A binder has to persuade a protein surface to trade its water for another protein. On this bacterial cysteine methyltransferase, the site is a stretch of helices and loops where charged, polar and oily side chains lie close together, and the problem is to cover the oily ones without stranding the rest. The structures, contacts and binding outcomes that follow are all computational estimates, and none has been measured.

The target sequence is: MSFFKEVYRVVKKIPKGKVLSYGQVAAMLGNPRAARQVGWALNGLQKSEKGMTETPWWRVVNKVGYLSIRGDDPTVKFLQRELLEKEGIKVSEEMVVDMDVYGWRQ

The starting design, a 66-residue minibinder, is: SASEFERIEEEILKAFQALLRYILRRAGDDESDEDIISIANALIQLFRAFRRLLRAAAAAEEEEEQ

A model of the two together, with the target as the first chain:
Amino acid sequence: MSFFKEVYRVVKKIPKGKVLSYGQVAAMLGNPRAARQVGWALNGLQKSEKGMTETPWWRVVNKVGYLSIRGDDPTVKFLQRELLEKEGIKVSEEMVVDMDVYGWRQ
Amino acid sequence: SASEFERIEEEILKAFQALLRYILRRAGDDESDEDIISIANALIQLFRAFRRLLRAAAAAEEEEEQ
Repeated sequence: MSFFKEVYRVVKKIPKGKVLSYGQVAAMLGNPRAARQVGWALNGLQKSEKGMTETPWWRVVNKVGYLSIRGDDPTVKFLQRELLEKEGIKVSEEMVVDMDVYGWRQ
Repeated sequence: SASEFERIEEEILKAFQALLRYILRRAGDDESDEDIISIANALIQLFRAFRRLLRAAAAAEEEEEQ
């Protein structure tokens, strides 16, 4: 199974209302230094609408809880915030999620 | 002017955000997540196209003013 497919499999396990960091996803795959590559895999989902809906990419944030997918694209950042808030996750005005409250303990 | 193009870009971004919230709020009851995300992606691509056009227009105006 490719690394990208492994990333998607792990991200699909994140429960509604919880988040992981890119580094936590990488660590779950046995490669804790691959956080950047996790980001690349999630950015690749935009090539398929099915990939965008089947894999809850919005539940992945950076290590401090900042919504940083797609290099701070404001339109994607707004979408991510709205999807998280729909799940009951509070997102600050600075676009940060409280990892102590919403971080998934797998 | 460059400042006017920046203001227009901000207004479009605010409109995009409001429309996104509206769609996500209404669709939570009846629509599949797949359809909602597809519409949101189409809106994202439309906003990106408008931004490219606005920035091209701003660059052309600045060149003309030199």

This design has no reliably predicted position on the target. Each step changes the working design, meaning the best so far, and is judged against it.

If you tried R21M and I44T in the binder, what outcome for binding would you anticipate? The prediction is a decline. R21M removes a positive charge from the first helix, and I44T puts a smaller, more polar side chain on the second. Neither the old nor the new design docks convincingly, so contacts cannot explain the result, and the working design stays as it is.

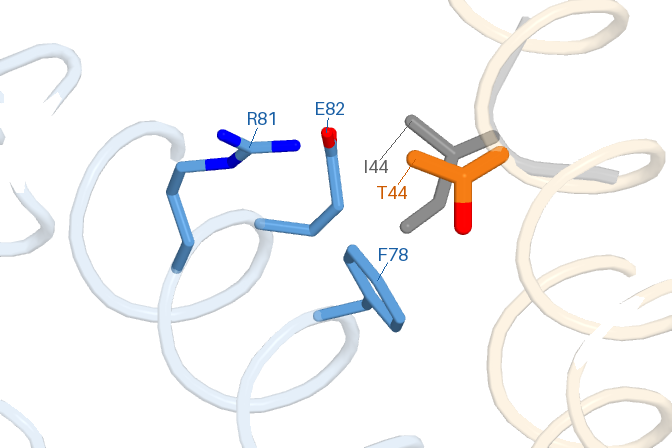
I44T near target F78, R81 and E82, with the old binder laid onto the new pose; in close-ups the old side chain is gray, the new one orange and the target's residues blue. In every panel, a dashed line is a polar contact in that particular model; a bond that most other predictions lack is treated as absent in the text.

Does predicted binding survive F16A and G28Y intact? No, it weakens. F16A strips an aromatic ring from the first helix, while G28Y replaces a flexible loop glycine with a bulky residue. Either could be costly, but the binder's placement is uncertain before and after, so the cause is unknown. Both are dropped.

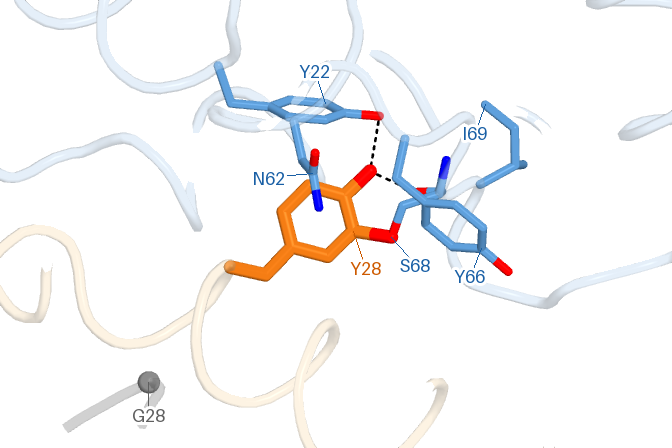
G28Y with target Y22, N62, Y66, S68 and I69, the old binder laid onto the new pose.

If L20P were adopted, would it be worth keeping for binding purposes? No, computed binding declines with it. There are still no dependable contacts to compare. Proline lacks the backbone hydrogen that holds a helix together, so placing it within the first helix plausibly distorts the binder itself. L20 stays.

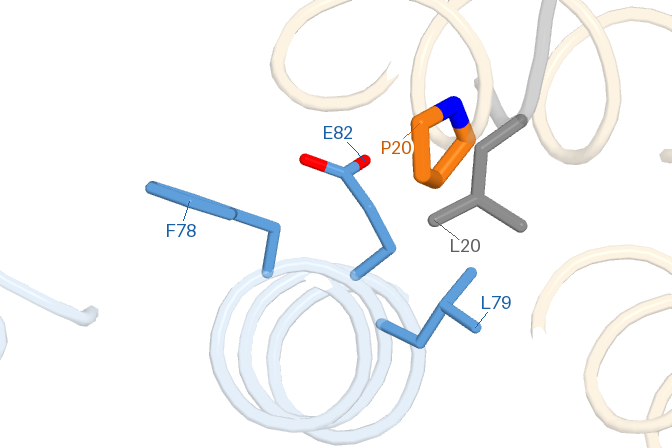
L20P with target F78, L79 and E82.

Does pairing L13M with E34A make this a weaker binder of the target? No, predicted binding is about the same. The variant does settle into a recognizable position, where the binder's M13, on the first helix, rests against target P74 and T75, and its A34, on the second, touches target T53. These nonpolar side chains suit such neighbors, but the contacts bring no clear gain and the pair is not kept.

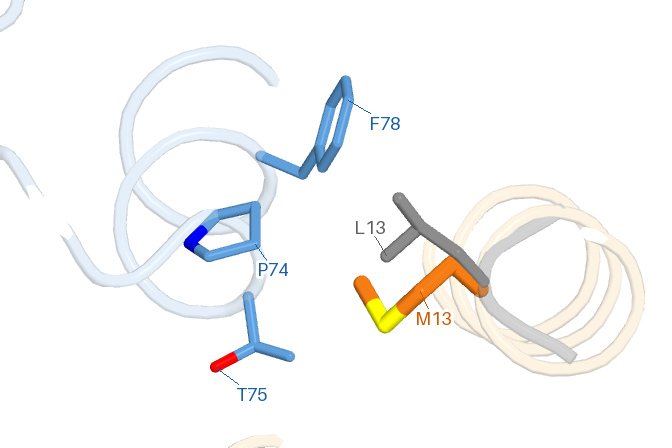
L13M with target P74, T75 and F78.

Does the variant with E34L and S38N enhance binding to the target? No, modelled binding is essentially unaltered. Both changes lie on the second helix, one exchanging an acid for a hydrocarbon and the other enlarging a small polar side chain. The variant is as hard to place as the starting design, which remains the working design.

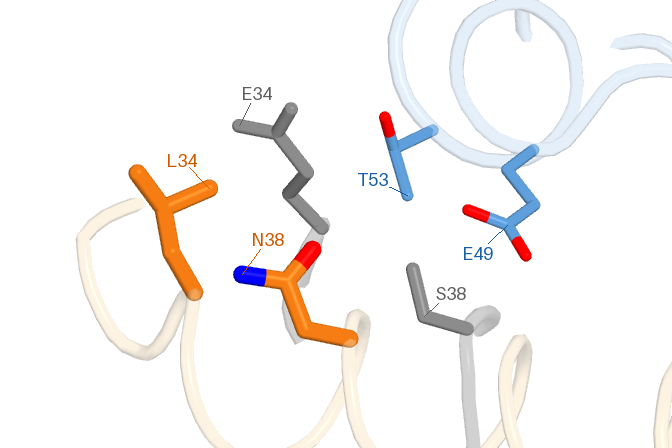
S38N and E34L with target E49 and T53.

How do I36L and A58K together look for binding? Promising: predicted binding improves. The binder now docks in a defined way, with its L36, early in the second helix, lying against target K86. Lysine has a long hydrocarbon stem that leucine can cover. The binder's K58, far along the same helix, has no consistent partner on the target. Both residues favor helices and may steady the fold, but neither is tested alone, so the credit belongs to the pair. Both enter the working design.

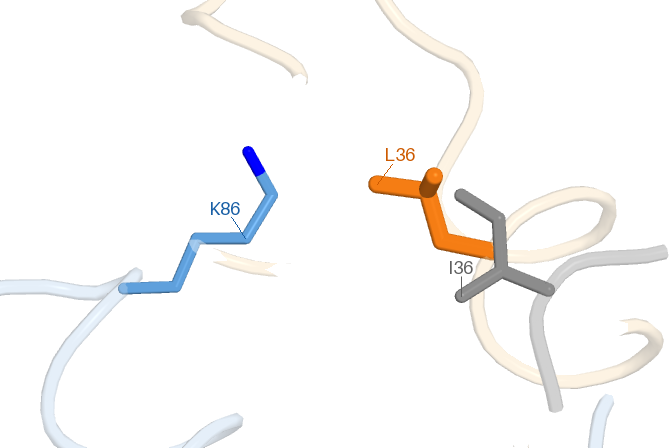
I36L with target K86.

What would you anticipate for binding if you tried Q17R and S38T? A predicted decline. In the working design, Q17 on the first helix leans on target F78, and S38 on the second hydrogen-bonds to target E49. After the changes, the docking becomes uncertain. Arginine might be unwelcome near target R81, and threonine might crowd the hydrogen bond, but this step cannot separate those possibilities. Neither change is kept.

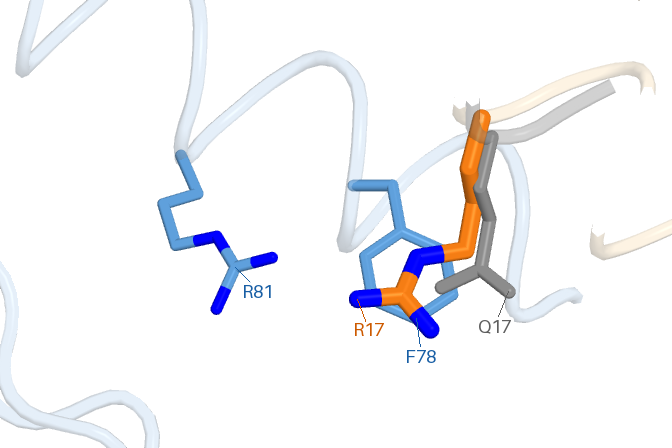
Q17R with target F78 and R81.

Does binding come through L13I and I44K intact? No, it is predicted to weaken sharply. The binder's L13 sits against target P74 and F78, and its I44 against target T75, V76 and L79, all largely nonpolar contacts. The variant has no trustworthy placement. Putting lysine's charge into that oily patch is a likely cause, though the altered branching at position 13 could contribute. The working design keeps L13 and I44.

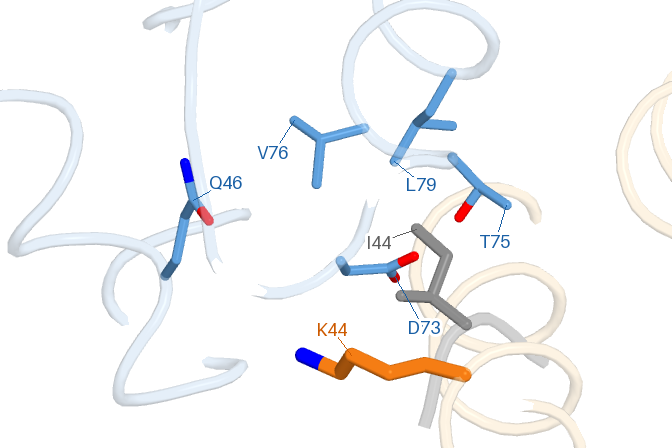
I44K with target Q46, D73, T75, V76 and L79.

Would S38T alone be worth keeping for binding purposes? No, predicted binding declines with it. The binder's S38 offers its hydroxyl to target E49, and with threonine the complex can no longer be modelled with assurance. Threonine also has a hydroxyl, so the contact itself does not explain the loss. Its extra methyl group may fit poorly in this particular working design, which retains serine.

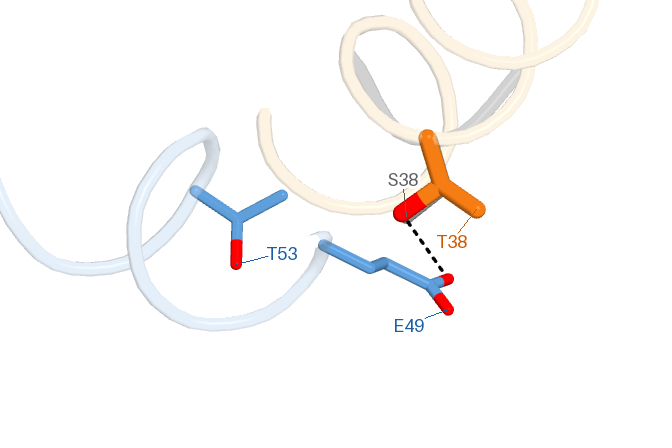
S38T with target E49 and T53.

Does R51M make the design a weaker binder of the target? Yes, weaker in the prediction. The binder's R51, on the second helix, lies against target D73, forms a salt bridge with it and hydrogen-bonds to the backbone of target D72. Methionine keeps much of the length but can supply neither polar interaction, and the binder loses its defined position. This acidic loop appears to need arginine's charged tip, so R51 stays.

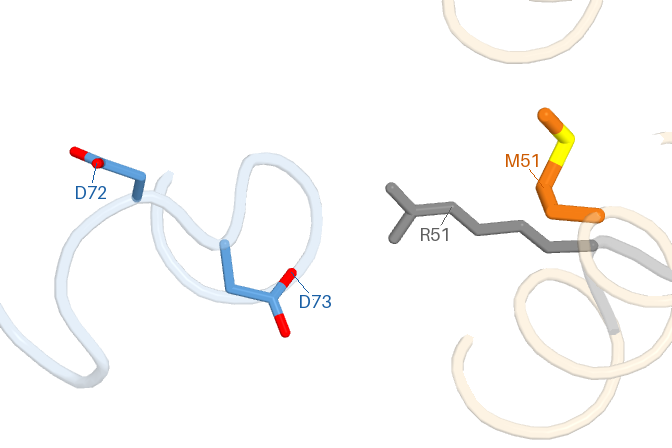
R51M with target D72 and D73.

Does the variant with L24Q and I44H enhance binding? No, it greatly reduces computed binding. The binder's L24, late in the first helix, rests against target E82, while its I44 covers target T75, V76 and L79. Both become more polar, and no convincing docking remains. This is consistent with a need for hydrocarbon at position 44, although that residue has only been changed in company and L24Q may share the blame. Both are discarded.

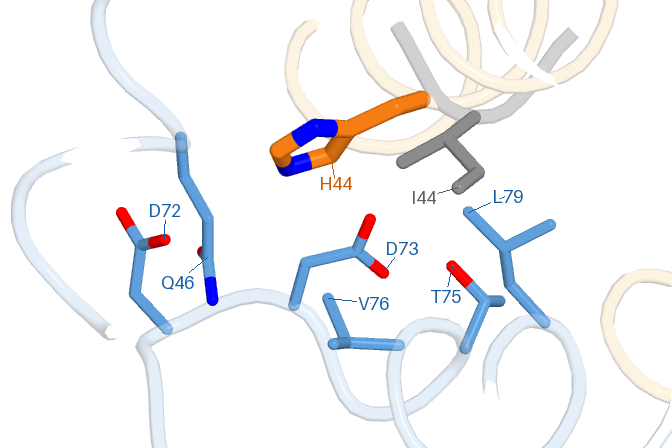
I44H with target Q46, D72, D73, T75, V76 and L79.

How does F47Y look for binding? Promising, with modelled binding improved. On the binder's second helix, Y47 lies against target D73 and T75 just as F47 does, and its added hydroxyl may suit these polar neighbors, though it shows no hydrogen bond of its own. Nearby, the binder's R48 gains a hydrogen bond to target T75, its I44 loses touch with target V76 and L79, and its R51 gives up the bond to the D72 backbone. The benefit may therefore come from a small reseating of the helix. Y47 joins the working design.

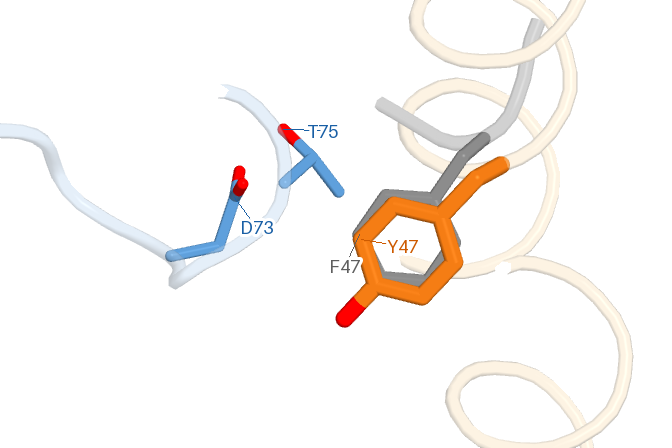
F47Y with target D73 and T75.

If you tried R48I, what outcome for binding would you anticipate? A steep decline is predicted. The binder's R48, on the second helix, makes a salt bridge with target D73 as well as the hydrogen bond to target T75. Isoleucine can make neither, and the binder's placement becomes unreliable. As with R51M, a hydrocarbon-rich side chain seems a poor replacement for a positive partner to D73. R48 is retained.

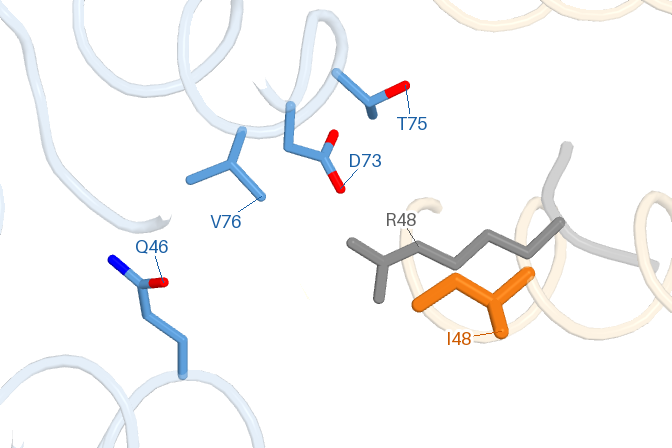
R48I with target Q46, D73, T75 and V76.

Does predicted binding survive D33P intact? Yes, and it improves. The binder's D33 lies close to target E87, another negative charge. P33 removes that pairing and sets its ring against target W58, so relief of repulsion and new nonpolar contact probably both help. Position also matters: residue 33 is at the start of the second helix, where proline is easily accommodated, whereas L20P interrupts a helix. P33 is carried forward.

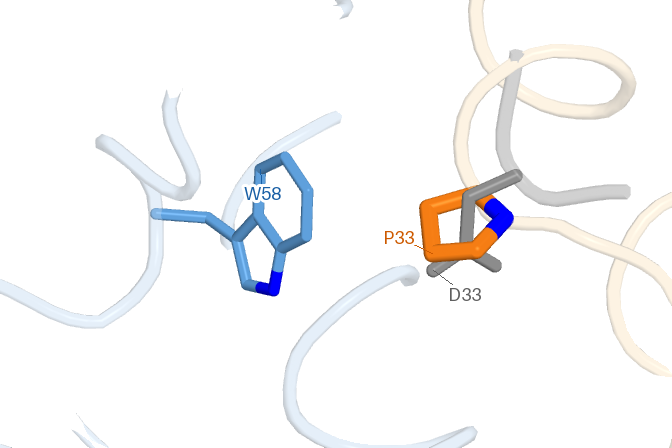
D33P with target W58.

If Q17V and L24V were adopted, would they be worth keeping? Yes, computed binding improves with them. On the binder's first helix, V17 takes over the contact with target F78, offering a wholly nonpolar surface to the aromatic ring. L24 touches target E82 and L83 and makes a backbone hydrogen bond to K86; the smaller V24 rests against E82 and K86 instead. The binder's F16 also loses its contact with F78. A better match at F78 is plausible, but the contacts do not clearly explain the gain or assign it to either valine. Both enter the working design.

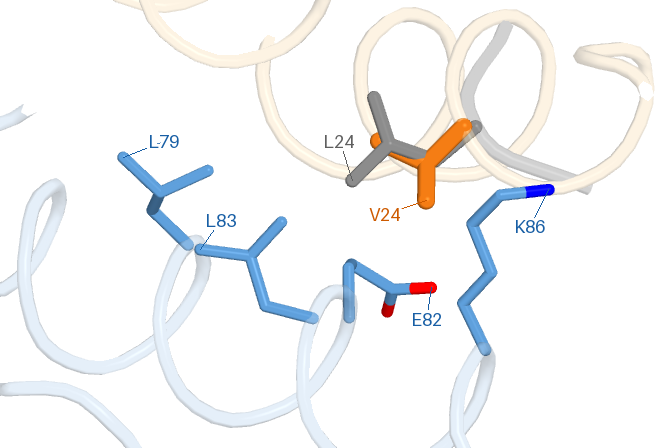
L24V with target L79, E82, L83 and K86.

Does S38T, made on this working design, produce a weaker binder? No, predicted binding is about unchanged. The binder's T38 preserves serine's hydrogen bond to target E49 and also nestles against that residue. The same change is predicted to hurt an earlier design, so its effect seems to depend on the rest of the binder, which may now be seated well enough to absorb it. With no clear gain, S38 stays.

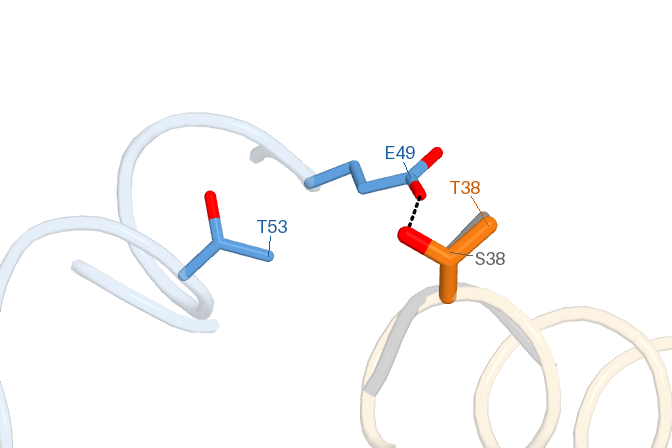
S38T with target E49 and T53.

The best design overall carries Q17V, L24V, D33P, I36L, F47Y and A58K. It is predicted to bind far better than the start, and its interface is modelled with confidence.

Its sequence is: SASEFERIEEEILKAFVALLRYIVRRAGDDESPEDLISIANALIQLYRAFRRLLRAAKAAEEEEEQ

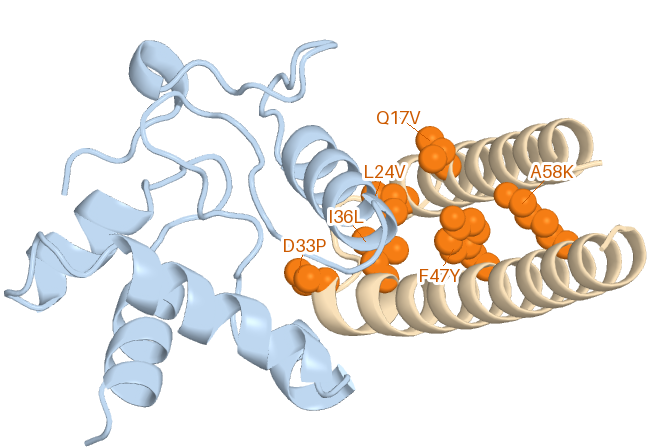
The whole final complex, with the target pale blue, the binder pale orange and the side chains that differ from the start shown as orange spheres.

For this target, the predictions favor a nonpolar center bordered by matched charges. Binder L13, F16, V17, L20, A40 and I44 cover the stretch containing target P74, T75, F78 and L79, while V24 and L36 lie against target K86. Binder P33 and I37 meet target W58, with I37 also reaching M52, T53 and L83. Several of these roles are read from the model without an isolated test.

The clearest preference is for arginine at binder positions 48 and 51, facing target D73, with tyrosine beside them at 47. Elsewhere in the model, binder R21 pairs with target E82 and E85 despite the nearby positive R81, binder R25 also pairs with E85, and the loop backbone at binder positions 27 and 28 hydrogen-bonds to K86. A small hydroxyl side chain at 38 serves target E49, with serine the safer choice. The predictions argue against nonpolar replacements for the arginines facing D73, an acid at 33, proline within the first helix and, less certainly because the changes come in pairs, polar or charged side chains at 44.